Designing a minibinder against a Streptomyces sigma factor domain protein

A tryptophan, its broad indole ring set on a helix beside two aspartates, is the most distinctive residue of this site. It belongs to the target, an RNA polymerase sigma factor 70 region 4 type 2 domain-containing protein from Streptomyces.

Target sequence: MDLKTTDDDGEFSADTWAGQSSFTEFYASEVRRIVLFVYKNGATWDDAWDATQNAFAEAFQRWDGIDYPAKYVRRTALRNYRAQRQRSDEDVRRATEAEWCYLPSFDQLKILDEEKEVIDAIAQLPERQREVMAWHYDGFSISEISELLSVDASRVRSNLHLARKKLKEALNDNRDWFMGGDK

Starting minibinder, 67 residues: MLELLEGADDRELYSYYRLAKIMIKWTKEQGRVLEETDREFVYEVLNLYEKKNPEKKEEIEELRKLI

This is the structural model for those sequences.
Amino acid sequence: MDLKTTDDDGEFSADTWAGQSSFTEFYASEVRRIVLFVYKNGATWDDAWDATQNAFAEAFQRWDGIDYPAKYVRRTALRNYRAQRQRSDEDVRRATEAEWCYLPSFDQLKILDEEKEVIDAIAQLPERQREVMAWHYDGFSISEISELLSVDASRVRSNLHLARKKLKEALNDNRDWFMGGDK
Amino acid sequence: MLELLEGADDRELYSYYRLAKIMIKWTKEQGRVLEETDREFVYEVLNLYEKKNPEKKEEIEELRKLI
């Protein structure tokens, strides 16, 4: 199965959420997806949950003024994660490793086995490639990603191409389920 | 009850509890009242968290007074 393409894709509904639902309805529909988004960007599970929770708390406090909450919360969670990573690298790295033995995994988040391998493979990509692919996997278009990352659309396409190539190599023993689209 | 809360493991429930506390305190600080859906969410989270963490009963009763 091919990774999502971003050409004119309206499947992900950032615009659908604007002005339509309560904070709680948005939170309930998105919290697990955004935890996985942060995880795909290289976070531990613990850091992904903490960064995401803080991002939703920030979104709640500004809810009336957020036009595109799916973008806002993802950007905010990633910013929170990166700030947490800088603080925690020095103080709690050892303790965090020990805690992971007892913390939630893919199975506890009810992730399909097929998706688990793809999500783990995305998290292993070089940083720019995984960042672009994490947004793309969540249904954001090339133009949206270009704007979010302040990177030309051609560079977004290049990073997606490289990411897909590496994912094909990393998932080669599971070749039957991992297909490019009209590759 | 929201489907989100059904089957939540301990880590998920703890995350929901932390968010519920912020929603309650922030809304109170703004002199506002939680909207109906948000209010239902926070009550359900507090009830479920208290059931699984009875030692938190006093903290949760104080939070309910702010809703």
């Amino acid at each position: 199965m091919d990774l999502k393409t971003t050409d004119d894709d309206g499947e992900f509904s950032a615009d659908t959420w604007a002005g339509q639902s309560s904070f709680t309805e948005f939170y309930a529909s998105e919290v697990r997806r955004i935890v996985l988004f942060v995880y795909k960007n290289g976070a531990t599970w613990d850091d992904a949950w903490d960064a995401t929770q803080n991002a939703f708390a920030e979104a709640f406090q500004r809810w009336d003024g957020i036009d595109y909450p799916a973008k806002y919360v993802r950007r905010t969670a990633l910013r929170n994660y990166r700030a947490q990573r800088q603080r925690s690298d020095e103080d709690v790295r050892r303790a965090t490793e020990a805690e992971w033995c007892y913390l939630p995994s893919f199975d506890q988040l009810k992730i399909l086995d097929e998706e688990k391998e793809v999500i783990d493979a995305i998290a292993q990509l070089p940083e720019r490639q995984r960042e672009v692919m994490a947004w793309h996997y969540d249904g954001f278009s090339i133009s949206e990603i270009s704007e979010l990352l302040s990177v030309d659309a051609s560079r977004v396409r290049s990073n997606l191409h490289l990411a897909r190539k590496k994912l094909k190599e990393a998932l080669n023993d599971n070749r039957d389920w991992f297909m490019g689209g009209d590759k | 009850m929201l489907e989100l809360l059904e089957g939540a493991d301990d880590r998920e429930l703890y995350s929901y509890y932390r968010l519920a506390k912020i929603m309650i305190k922030w809304t109170k600080e703004q002199g506002r009242v939680l909207e109906e859906t948000d209010r239902e969410f926070v009550y359900e989270v507090l009830n479920l968290y208290e059931k699984k963490n009875p030692e938190k009963k006093e903290e949760i009763e104080e939070l309910r007074k702010l809703i």

All structures and outcomes here are computed predictions about the interface, not measurements. Each variant is made from and compared with the parent, the best design so far.

1. Q: What does E6K do? A: Predicted binding is about the same, and the parent stays. Neither glutamate nor lysine at this binder loop position keeps a contact with the target, which probably explains why reversing the charge matters so little.

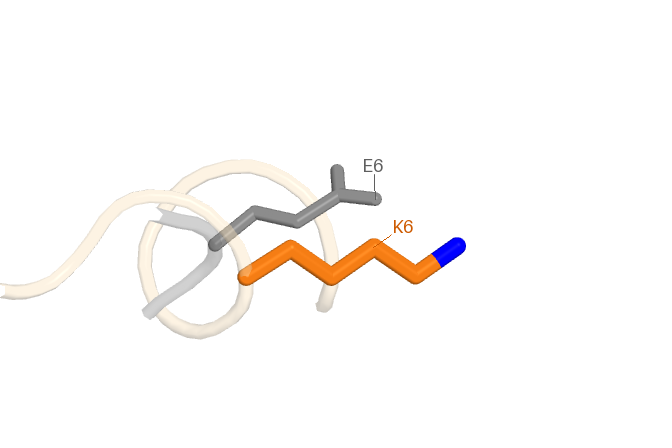
E6K, with no target residue near enough to draw; close-ups show the old side chain in gray, the new in orange and target residues in blue. Throughout, dashed lines are the polar contacts of just the one model drawn; the text goes by what most predictions agree on, which may be fewer bonds.

2. Q: How does L2E+M23F fare? A: It is a far poorer predicted binder. In the parent, loop residue Leu2 only grazes target Thr24, while Met23 in helix 1 rests against target Phe23 and Phe60. The variant cannot be placed reliably on the target. A rigid ring may not fit where flexible methionine does, but the two replacements are not tested separately.

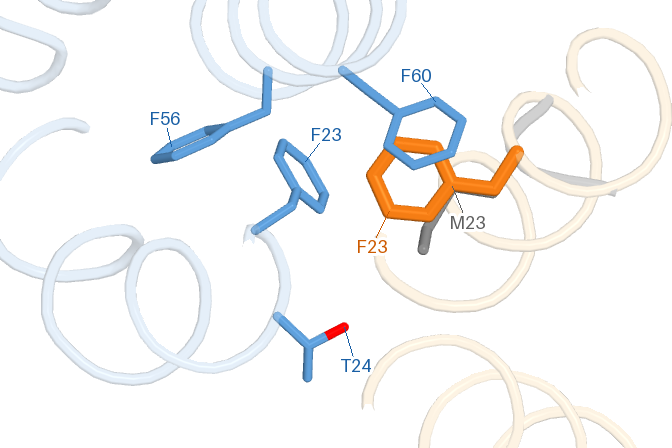
M23F laid onto the parent's pose, with target Phe23, Thr24, Phe56 and Phe60.

3. Q: What follows from L34G+F41L? A: Predicted binding is weaker. Glycine removes the contact between binder loop residue Leu34 and target Phe60. In binder helix 2, Phe41 lies against target Thr24 and Tyr27, whereas leucine reaches only Thr24. Binder Arg11 also loses its hydrogen bond to the backbone of target Asp46. Both replacements reduce cover over aromatic rings, so either could contribute.

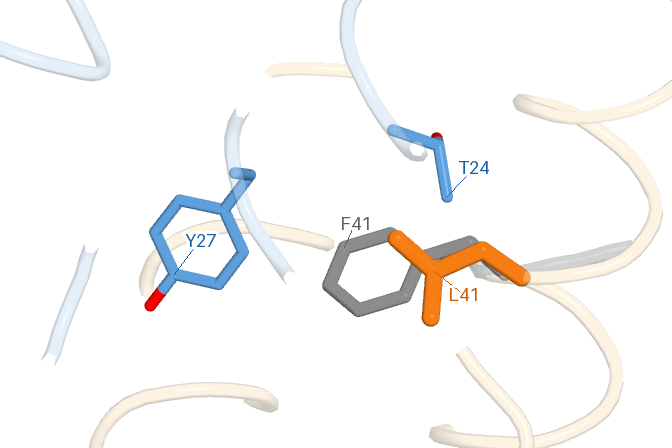
F41L beside target Thr24 and Tyr27.

4. Q: What is the effect of L4F+S15G? A: The predicted effect is positive, and this variant becomes the parent. Binder loop residue Leu4 meets target Tyr27, Ala28 and Val31; phenylalanine keeps the first two. In binder helix 1, Ser15 sits against target Trp49 and Gln53, with a backbone hydrogen bond to the latter, while glycine only brushes them. Binder Arg18 gains a hydrogen bond to target Asn54. A larger ring or the room left by glycine may improve the fit, but neither can be credited alone.

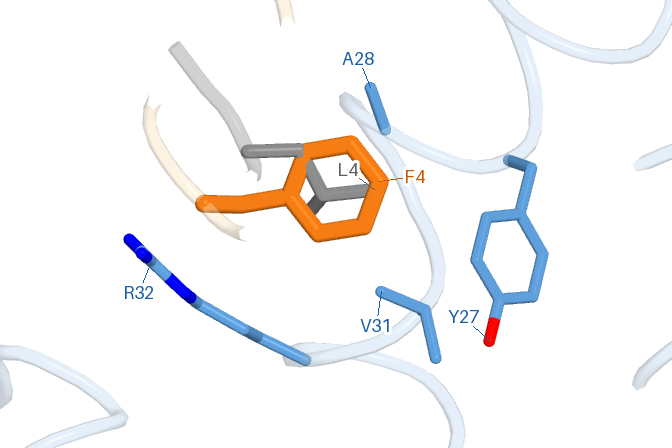
L4F with target Tyr27, Ala28, Val31 and Arg32.

5. Q: What happens with A8P? A: There is a large predicted loss. This binder loop position has no lasting target contact before or after, yet binder Arg11 loses its salt bridge to target Asp46. Proline restricts the backbone and may shift the nearby start of helix 1.

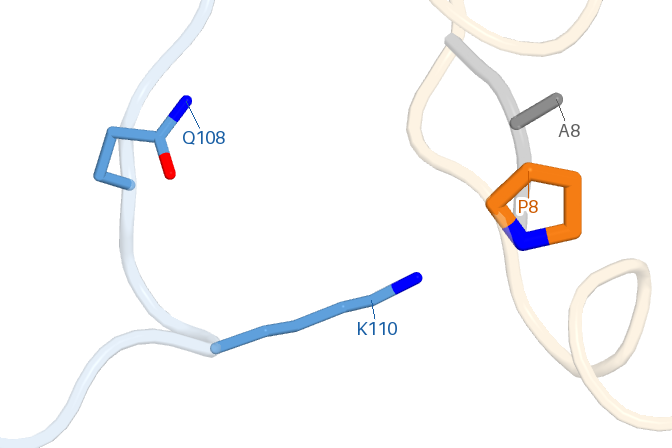
A8P with target Gln108 and Lys110.

6. Q: How does R18P compare with the parent? A: Predicted binding is much weaker. Binder Arg18 hydrogen-bonds to target Asn54, while proline makes no steady contact. Proline also lacks the amide hydrogen needed within a helix, so distortion of helix 1 may matter more than the missing bond.

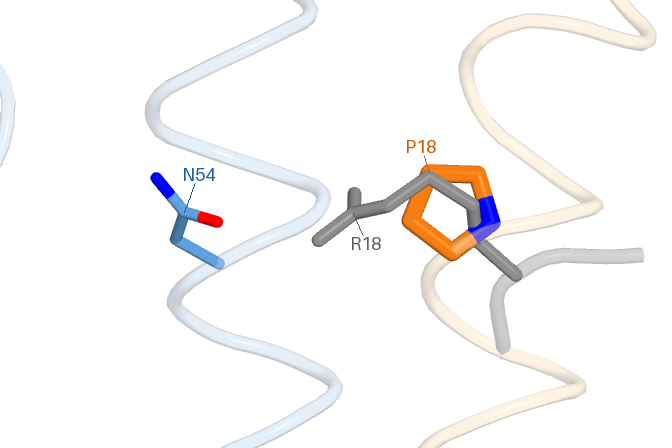
R18P beside target Asn54.

7. Q: What does M1N+T27W do? A: The predicted effect is strongly negative. The binder's terminal Met1 leans on target Glu25, whereas asparagine only skims target Ala28. In binder helix 1, Thr27 lightly touches target Phe60, and tryptophan finds no stable partner. Its bulk might disturb the binder's fold, but these small contact changes do not explain so large a loss.

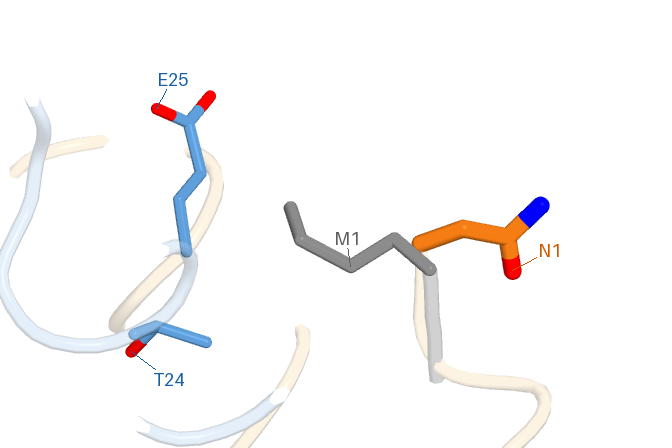
M1N with target Thr24 and Glu25.

8. Q: What comes of E12N? A: It is a much poorer predicted binder. Both glutamate and asparagine at this helix 1 position lie against target Trp49, so the contacts leave the result unexplained. Asparagine's shorter reach is one possible cause.

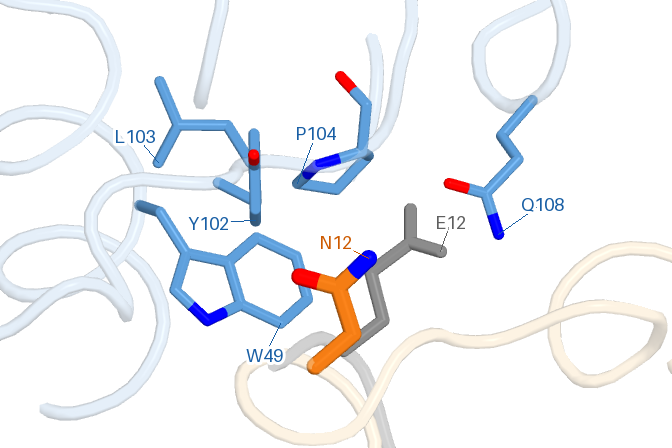
E12N with target Trp49, Tyr102, Leu103, Pro104 and Gln108.

9. Q: How does D9P fare? A: Predicted binding is stronger, and D9P joins L4F+S15G in the parent. Binder loop residue Asp9 grazes target Gln108; proline instead brushes target Pro104 and Ser105. Binder Phe4 now reaches target Arg32 and binder Glu12 hydrogen-bonds to target Ser105, although binder Arg18 loses its bond to target Asn54. Stiffening the loop just before helix 1 may position these neighbours more favorably.

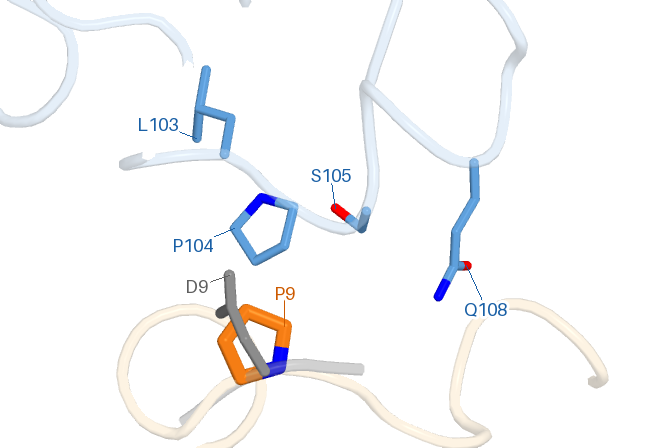
D9P with target Leu103, Pro104, Ser105 and Gln108.

10. Q: What is the effect of E12Q+I22V? A: The predicted effect is roughly neutral, so the parent stays. In binder helix 1, Gln12 keeps the contact with target Trp49 and trades the hydrogen bond to target Ser105 for one to the backbone of target Tyr102. Binder Val22 retains isoleucine's contact with target Ala57 and adds target Gln61. Binder Phe4 and Arg11 lose some contacts, so gains and losses may cancel. A negative charge at position 12 appears dispensable in this combination.

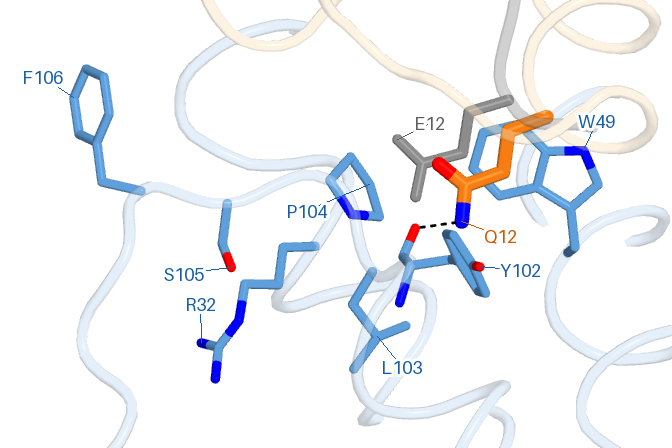
E12Q among target residues including Arg32, Trp49, Tyr102 and Ser105.

11. Q: What happens with F4E+E12Y? A: The predicted loss is large. Binder Phe4 lies against target Tyr27, Ala28 and Arg32, but glutamate leaves that patch and scarcely reaches target Ser105. Binder Tyr12 meets target Trp49 and Tyr102 without the parent's hydrogen bond to Ser105. A carboxylate is a poor substitute for a nonpolar ring, though the bulky tyrosine may share responsibility.

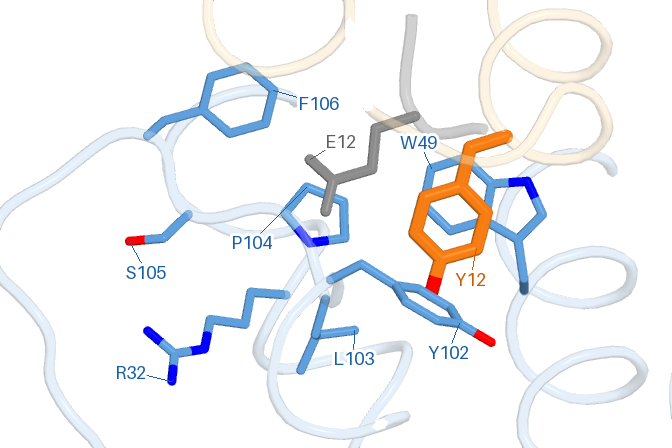
E12Y among target residues including Arg32, Trp49, Tyr102 and Ser105.

12. Q: What follows from F4D+L19F? A: Predicted binding is far weaker, and no dependable placement emerges. In the parent, Phe4 covers target Tyr27, Ala28 and Arg32, and Leu19 in helix 1 nestles among target Phe23, Tyr27 and Ala57. Aspartate may forfeit nonpolar contact while phenylalanine crowds the leucine's space; their shares cannot be separated.

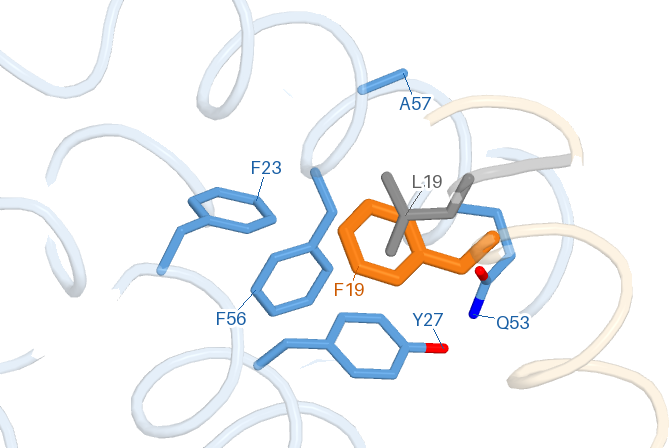
L19F with target Phe23, Tyr27, Gln53, Phe56 and Ala57.

13. Q: What does E6S do? A: Predicted binding is essentially unchanged, and the replacement is not kept. Binder Glu6 only skims target Gln108, and serine holds no contact, consistent with a loop position that contributes little to the interface.

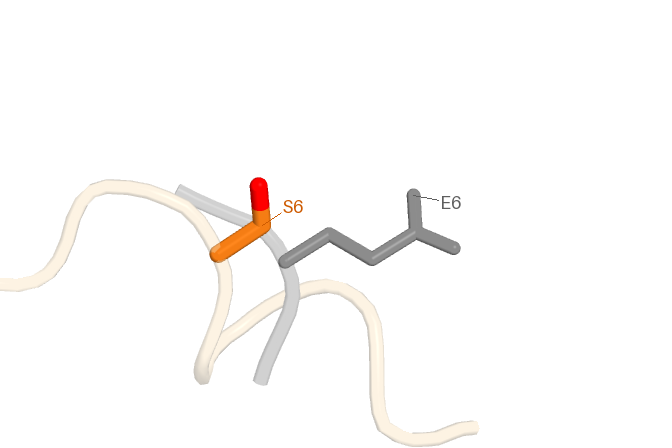
E6S, with no target residue close enough to show.

14. Q: How does D38P compare with the parent? A: It is a poorer predicted binder. Asp38 in binder helix 2 hydrogen-bonds to both the backbone and side chain of target Thr24. Proline's side chain can do neither and rests against target Gln20 instead. Binder Thr37 also loses its bond to target Ser22. New hydrogen bonds elsewhere apparently do not make up for this polar cluster.

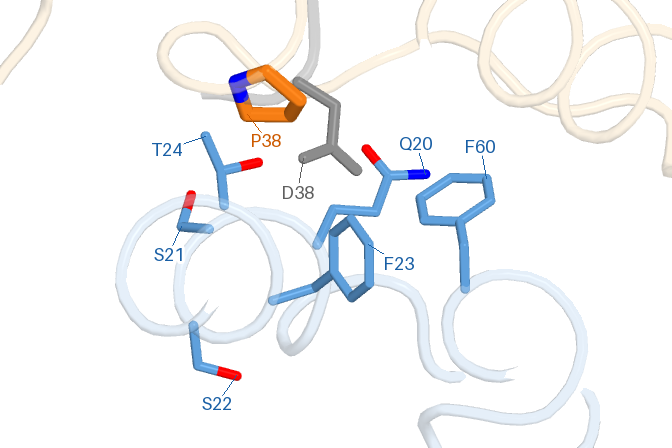
D38P with target residues including Gln20, Ser22 and Thr24.

15. Q: What comes of R18N+M23P? A: The predicted effect is strongly negative, and the binder sits differently. Binder Arg18 grazes target Asn54, whereas asparagine meets target Leu171 and Trp177. Binder position 23 leaves target Phe23 and Phe60 for a faint contact with target His136. Proline plausibly both bends helix 1 and removes a nonpolar anchor, though its effect is not isolated.

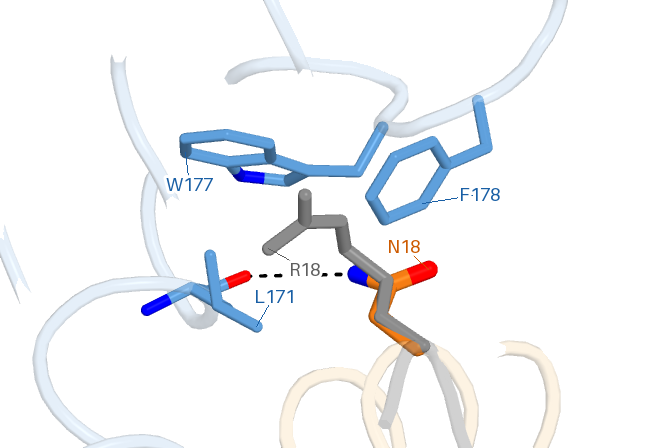
R18N with the parent laid onto the new pose, beside target Leu171, Trp177 and Phe178.

16. Q: How does L19H+D38N fare? A: It brings a predicted loss. Binder His19 keeps leucine's contacts with target Phe23 and Tyr27 but exchanges target Ala57 for Phe56. Binder Asn38 keeps the hydrogen bond to the side chain of target Thr24 and loses the one to its backbone. A polar ring in nonpolar surroundings, the missing bond or both could be responsible.

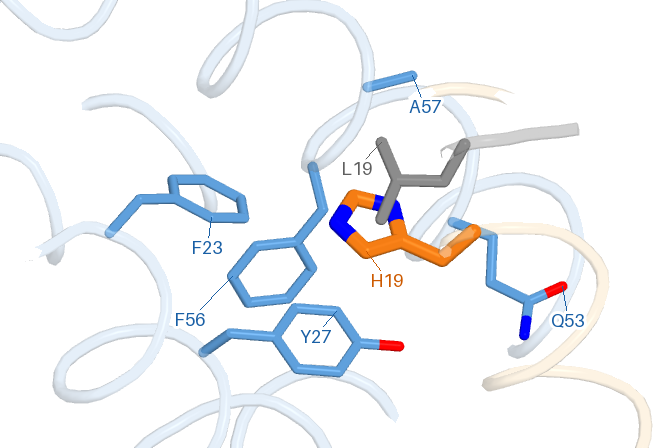
L19H with target Phe23, Tyr27, Gln53, Phe56 and Ala57.

17. Q: What is the effect of I22V+M23I? A: Predicted binding is much weaker, with the binder in a different pose. Binder position 22 moves from target Ala57 to Glu114 and Val118, and position 23 from target Phe23 and Phe60 to Tyr137. Since I22V is tolerated in variant 10, suspicion falls on Ile23, whose branched side chain may not fit where methionine does, but this remains an inference.

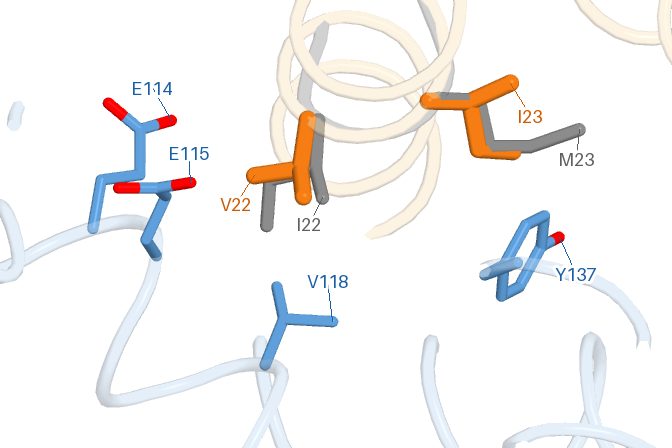
I22V+M23I with the parent laid onto the new pose, beside target Glu114, Glu115, Val118 and Tyr137.

The best design overall is variant 9, which carries L4F+S15G+D9P. It is a far better predicted binder than the starting design, and its interface is modelled with confidence.

Final sequence: MLEFLEGAPDRELYGYYRLAKIMIKWTKEQGRVLEETDREFVYEVLNLYEKKNPEKKEEIEELRKLI

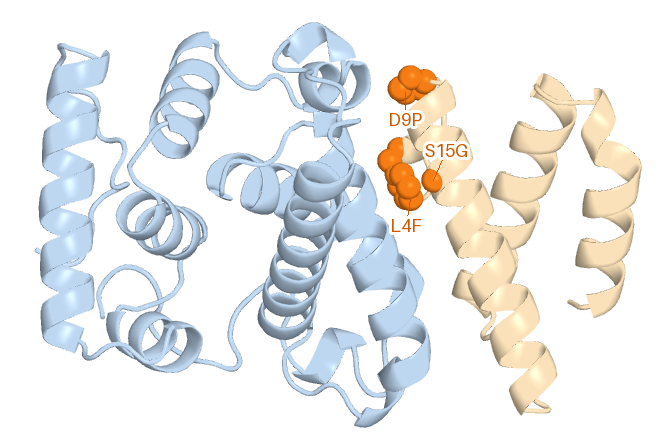
The final complex, with the target in pale blue, the binder in pale orange and the L4F+S15G+D9P replacements as orange spheres.

The predictions favor a binder that covers the target's aromatic residues with nonpolar side chains. Binder Phe4, Tyr16, Leu19 and Phe41 gather around target Tyr27, while binder Met23, Trp26 and Leu34 cover target Phe60. Leucine at 19 and flexible methionine at 23, which share target Phe23, appear worth keeping, although the evidence comes from paired replacements.

Around this core, the predictions favor binder Arg11 pairing with target Asp46 and Asp50, binder Asp38 bonding twice to target Thr24, and glutamate or perhaps glutamine at binder position 12 against target Trp49. They also favor proline at binder position 9, and glycine at 15 together with phenylalanine at 4, while position 6 tolerates change. They disfavor proline at binder positions 8, 18 and 38 and asparagine at 12. With less certainty about individual causes, they also argue against acidic residues at 4, tryptophan at 27 and smaller side chains at 34 and 41.